Editing a minibinder against an FHA domain-containing protein

The target was an FHA domain-containing protein from a Verrucomicrobiales bacterium.

Target sequence: MFFLCIYKGKERMIEVERRQIIIGRPSSSLGHPDLNLQPDKNVSRRHARIFLKDGCYWIEDLGSRLGVLVNGLRVKDPRRVTFGDRILIGRTEVRMVSTELQK

Starting binder: MQREITLEDAVRKAAELLERRERLAASGDADSPATRLEIAQIDYMLREMFKHFSGERSEEFDEARRIWERAIRQ

Backbone model:
């Protein structure tokens, strides 16, 4: 999965090769998330999870301090997400951009 | 493990997406809603990669961009 991460006007394009993707900020006690959103201090250590279920991608809030928004709407329960959806985590915008190469 | 995508990665991915786009556009199902949606998703992916790397130049990437730009004008 390719992600676009936008924080304070700076873009990074990141590949993560996982079926479930823990999004957050690293800590000495919990280690690294699958998608690390440093230097965004508003991101919880375990903030959100993206996962594949029933042929669709889903996002859920893992009890984060600031919550998760998808296209400006707060995620209360796991909901579907797709390519181009604007996911707000802390002050970072995250988008799913591309899948991995087929084998 | 996460890793940051390089221009070389984007060149390879763009070539694969363009090849797939061409096959879908030339297929007997090109006008189906499902095929049109898949082409639109490919165009989104290519647009984001070309935008993200717009400050970097490579002959291969610039050629891929030109091929794609011609394809979307149809």
């Amino acid at each position: 999965m390719f992600f676009l991460c936008i924080y304070k006007g700076k873009e990074r394009m990141i590949e993560v090769e996982r079926r479930q993707i823990i999004i957050g900020r690293p800590s000495s006690s919990l280690g690294h998330p699958d998608l690390n959103l440093q230097p965004d201090k508003n991101v919880s250590r375990r903030h959100a999870r993206i996962f594949l279920k029933d042929g669709c991608y889903w996002i859920e809030d893992l009890g984060s301090r600031l919550g998760v928004l998808v296209n400006g709407l707060r995620v209360k329960d796991p909901r579907r997400v797709t390519f181009g959806d604007r996911i707000l985590i802390g002050r970072t915008e995250v988008r799913m951009v591309s899948t991995e190469l087929q084998k | 493990m996460q890793r940051e995508i390089t221009l070389e990665d984007a060149v390879r991915k763009a070539a694969e997406l363009l090849e797939r786009r061409e096959r879908l556009a030339a297929s007997g199902d090109a006008d189906s809603p499902a095929t049109r949606l898949e082409i639109a998703q490919i165009d989104y992916m290519l647009r984001e990669m070309f935008k993200h790397f717009s400050g970097e130049r490579s002959e291969e990437f610039d050629e891929a961009r030109r091929i794609w730009e011609r394809a979307i004008r149809q």

All structures and binding changes described here were computed predictions, not measurements.

The first mutant, Q2Y with R3N, was predicted to reduce affinity sharply compared with the starting binder. Binder Tyr2 gained a hydrogen bond to target Arg12 but lost the one Gln2 had made to the backbone of target Asn36. Binder Asn3 kept the backbone pairing with target Glu15 but, being neutral, gave up the salt bridge. Either loss may have mattered, and the start remained the running best.

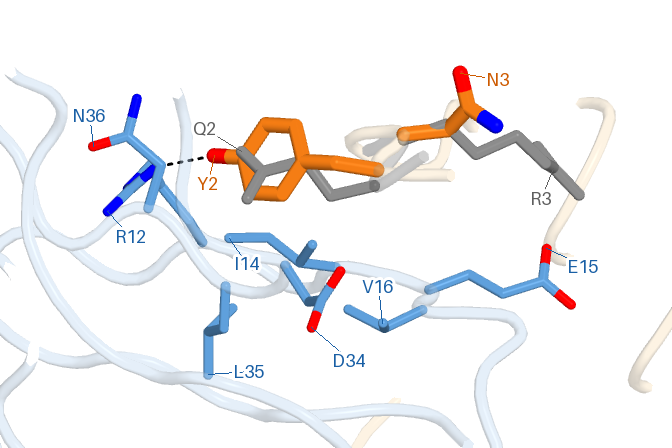
Q2Y and R3N near target Arg12, Glu15 and Asn36, with old side chains gray, new ones orange and target residues blue. These views use one predicted model apiece and draw its polar contacts as dashes; the text counts only contacts that most of the models share.

The mutant combining Q2E, R3E, I5M and Y44F was modelled as strongly affinity-lowering. It could not be placed reliably, so its contacts were unknown. Repulsion was one plausible cause, since an acid replaced the binder arginine that had paired with target Glu15.

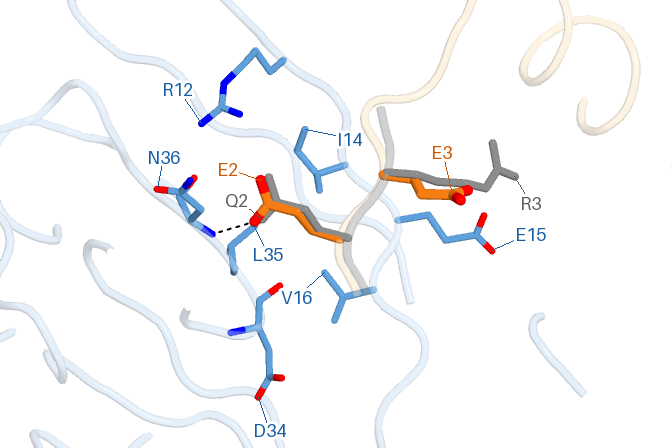
Q2E and R3E with target Ile14, Glu15 and Asn36.

With E4D and M45Y, predicted affinity sank far below the running best. Binder Asp4 traded packing against target Ile14 for a salt bridge to target Arg12. Binder Tyr45 lay against target Phe2, Val97 and Ser98, whereas methionine had touched Phe83 and Ser98. These reasonable-looking contacts did not explain the drop.

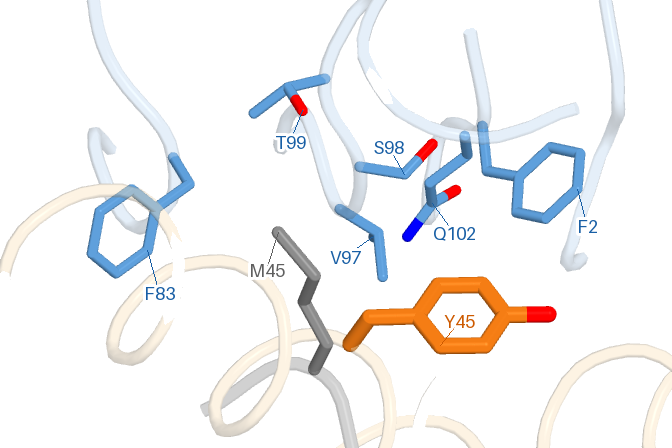
M45Y among target Phe2, Phe83, Val97 and Ser98.

For R3Q, E4F, M45R and M49Q together, computed affinity was greatly diminished, and no dependable complex emerged. The edits removed the charge facing target Glu15 and made two binder methionines polar, including Met49, which had rested on target Phe2 and Met13. Those greasy residues may have been left poorly covered.

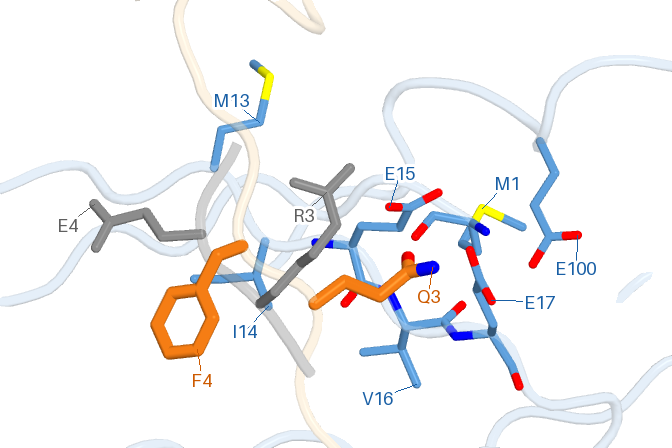
R3Q and E4F laid onto the earlier design's pose, beside target Met13, Ile14 and Glu15.

E38N with M45F was a predicted gain for binding and became the running best. Binder Phe45 settled against target Phe2, Val97 and Ser98, while binder Leu37 picked up target Phe83. Binder position 38 had no steady contact before or after, making the ring the likelier contributor, though it was not tested alone. Tyrosine had reached the same patch, so its hydroxyl or the accompanying E4D may have been the earlier problem.

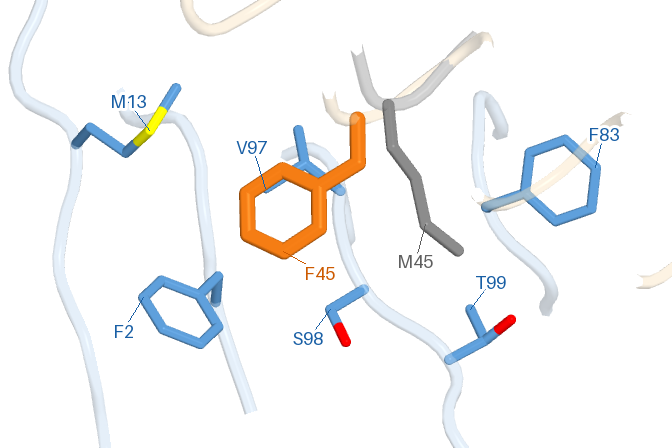
M45F with target Phe2, Phe83, Val97 and Ser98.

R3K, F45Y, E48K and M49I, compared with the new running best, were predicted to reduce affinity severely. There was no trustworthy structure to inspect. The edits added a hydroxyl to the binder's ring and reversed a charge beside target Val97, but blame could not be assigned.

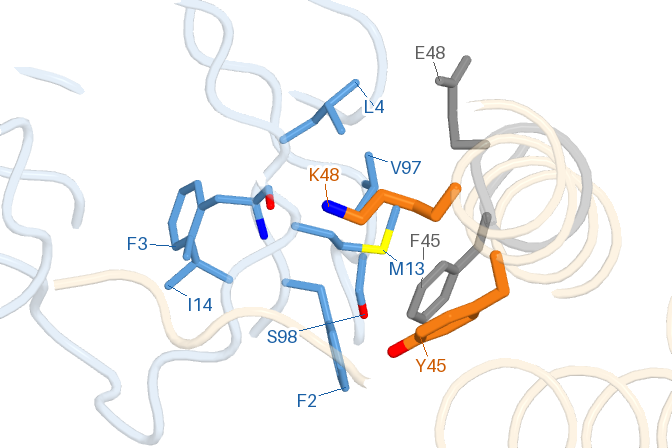
F45Y and E48K laid onto the earlier design's pose, near target Phe2, Leu4 and Val97.

The mutant carrying E4D, I5L, R20K and F45S was modelled as affinity-lowering. Binder Ser45 hydrogen-bonded to the backbone of target Val97 but lost the ring's packing. Binder Asp4 again bridged to target Arg12 and left Ile14, binder Leu5 lost contact with target Glu15, and binder Lys20 only grazed target Leu101. The new polar bonds apparently did not repay the lost packing.

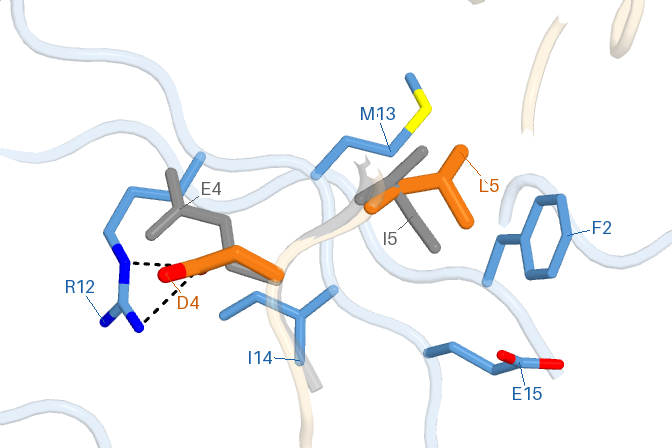
I5L and E4D alongside target Phe2, Arg12, Met13 and Ile14.

With Q2I and F45M, expected affinity fell far below the running best. Binder Ile2 shifted from target Ile14 and Asn36 to Val16 and Asp34, losing the hydrogen bond to the Asn36 backbone. Binder Met45 kept target Val97 and Ser98 but missed Phe2, which binder Met49 now touched. Binder Lys51 also came near target Arg95, a possible source of repulsion.

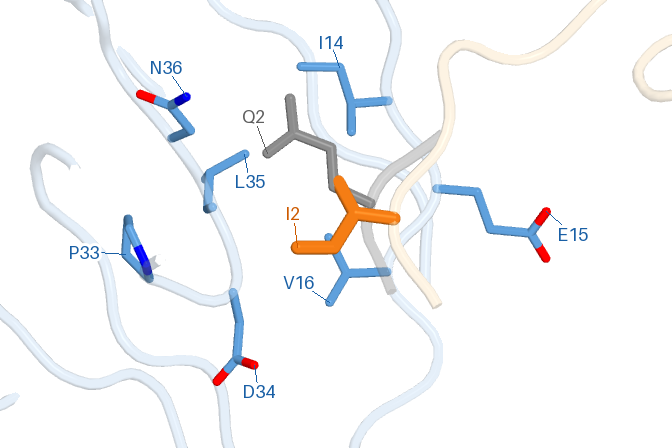
Q2I among target Ile14, Val16, Asp34 and Asn36.

L37R with Q41R left computed affinity diminished. Binder Arg37 lost leucine's contact with target Phe83, and binder Arg41 still touched that ring but lacked glutamine's hydrogen bond to target Thr99. Two long, charged side chains seemed a poor match for this aromatic spot.

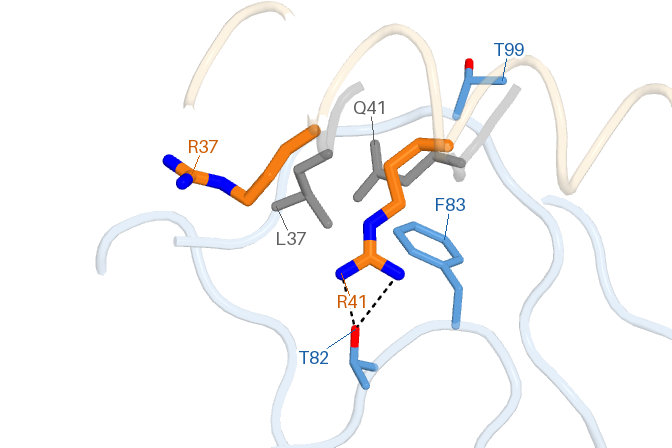
Q41R and L37R near target Thr82, Phe83 and Thr99.

R3W with E48D was a large predicted loss for binding, with no reliable bound arrangement. Tryptophan could not have supplied the salt bridge to target Glu15, and the shorter aspartate might not have reached target Val97 as binder Glu48 had.

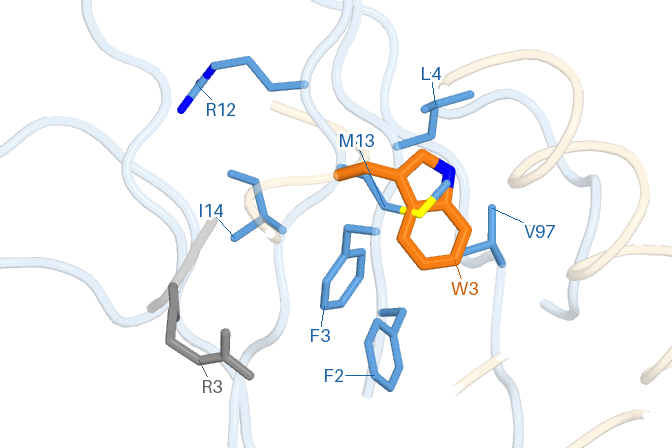
R3W laid onto the earlier design's pose, with target Arg12, Met13 and Ile14.

M1H and H52E, compared with the running best, were predicted to reduce affinity greatly. Binder position 1 only brushed the target either way. Binder His52 had hydrogen-bonded to target Glu11 and packed against Glu11, Arg12 and Met13. Its replacement kept only the Glu11 contact, putting two negative charges together, which was the likelier cause.

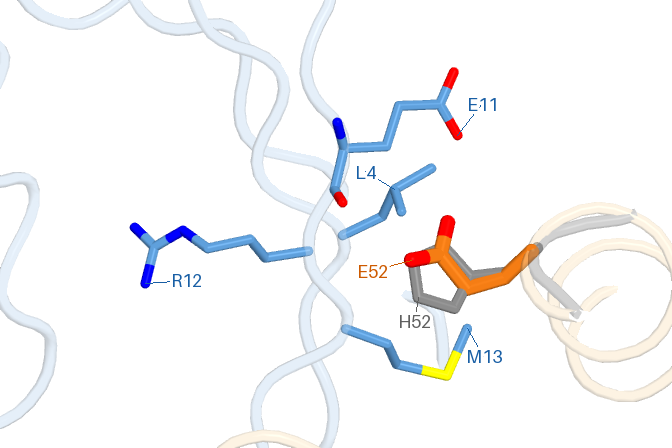
H52E beside target Glu11, Arg12 and Met13.

The R3W and I5K mutant was modelled as strongly affinity-lowering, and its placement was uncertain. Besides removing the partner charge for target Glu15, it put lysine where binder Ile5 had nestled against target Phe2 and Met13. Burying a charge among such side chains is usually costly.

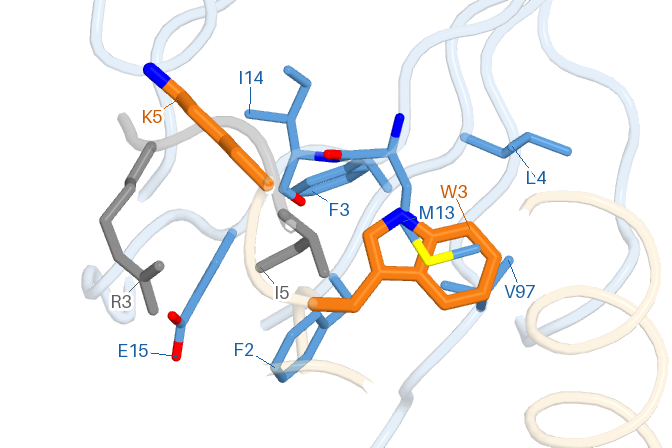
I5K and R3W laid onto the earlier design's pose, near target Phe2, Met13 and Glu15.

With Q2M, I5V, R47Q and K51R, predicted affinity rose above the running best, and all four edits were carried forward. Binder Met2 gave up a hydrogen bond but added target Leu35 to its packing against Ile14 and Asn36. Binder Val5, a branched residue suited to strand pairing, kept the backbone bond to target Met13 and added Ile14. Binder Arg51 formed a salt bridge with target Glu11, although it also sat near target Arg95. Binder Glu48 gained target Leu4, while binder Gln47 made no steady contact. No single edit could take the credit.

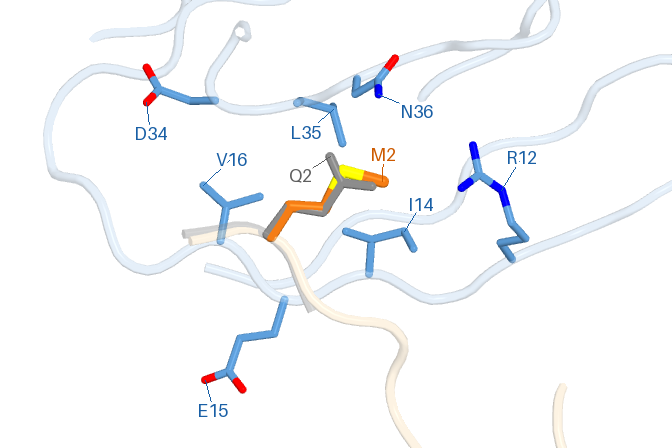
Q2M with target Ile14, Leu35 and Asn36.

For M2Q with F45L, computed affinity was diminished versus this running best. Binder Gln2 recovered its bond to the backbone of target Asn36 but let go of Leu35, and binder Glu4 lost target Arg12. Binder Leu45 touched the same residues as phenylalanine, though it may have filled the space less completely.

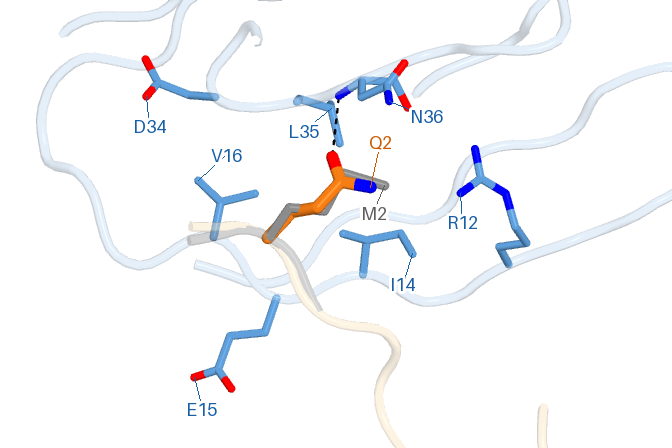
M2Q beside target Ile14, Leu35 and Asn36.

A40V with F45R was a large predicted loss for binding. Binder Val40 had no steady contact. Binder Arg45 hydrogen-bonded to target Ser98 and the backbones of Val97 and Thr99, but left Phe2. Binder Leu37 lost target Phe83, and binder Gln41 lost a hydrogen bond to target Thr99. Even with a salt bridge between binder Glu48 and target Arg95, polar gains again seemed unable to replace hydrophobic packing.

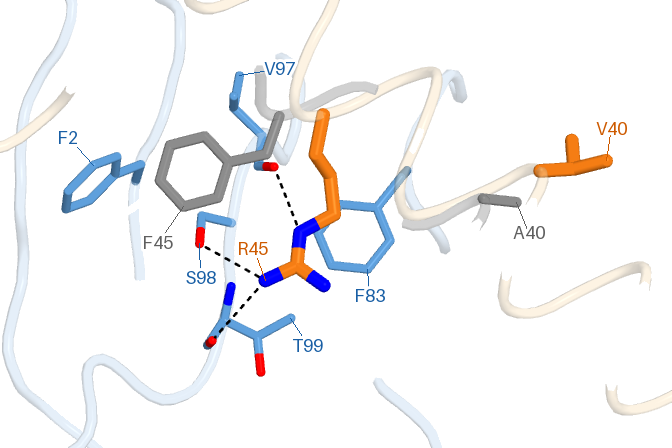
F45R and A40V among target Phe2, Phe83, Val97 and Thr99.

K13D and Q41I, compared with the running best, were predicted to reduce affinity steeply. Binder Asp13 scarcely reached target Phe2, against which the longer lysine had lain. Binder Ile41 retained target Phe83 and Leu101 but could not reproduce glutamine's hydrogen bonds to the side chain and backbone of target Thr99.

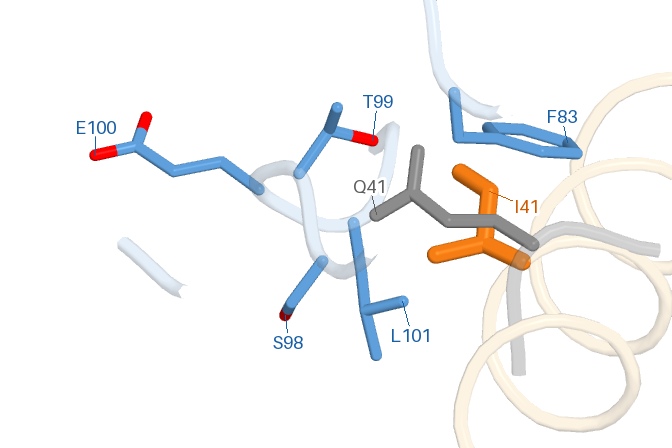
Q41I near target Phe83, Thr99 and Leu101.

The best design overall carried Q2M, I5V, E38N, M45F, R47Q and K51R. It was predicted to bind far better than the start, with a confidently modelled interface.

Final binder: MMREVTLEDAVRKAAELLERRERLAASGDADSPATRLNIAQIDYFLQEMFRHFSGERSEEFDEARRIWERAIRQ

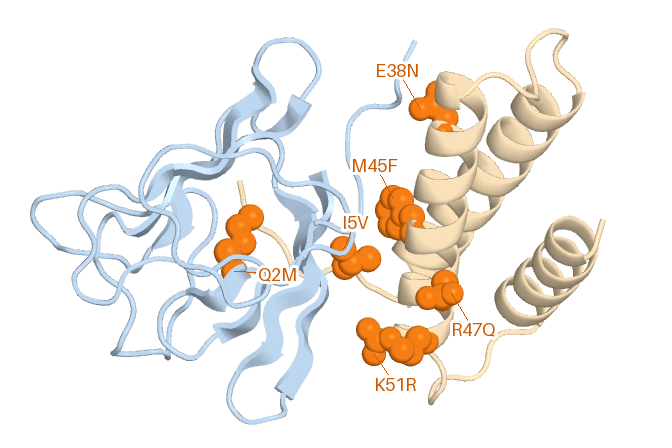
The final complex, with the target pale blue, the binder pale orange and side chains that differ from the start as orange spheres.

The predictions favored a binder whose opening loop paired its backbone with target Met13 and Glu15. In that loop, Arg3 supplied the salt bridge to target Glu15, Met2 and Glu4 covered target Ile14, and a branched hydrophobic residue at position 5 met target Phe2 and Met13. Every mutant that replaced binder Arg3 fared much worse, though each carried other edits too.

On the binder's helices, they favored Phe45 against target Phe2, Val97 and Ser98, a long Lys13 reaching target Phe2, Leu37 and Tyr44 on target Phe83, and Met49 on target Met13. The preferred polar residues had specific partners: binder Gln41 with target Thr99, and binder His52 and Arg51 with target Glu11. Because edits always came in groups, these preferences were inferences. On that basis, the predictions argued against acids facing target Glu11 or Glu15, a charge at binder position 5, and trading the ring at binder position 45 for extra hydrogen bonds.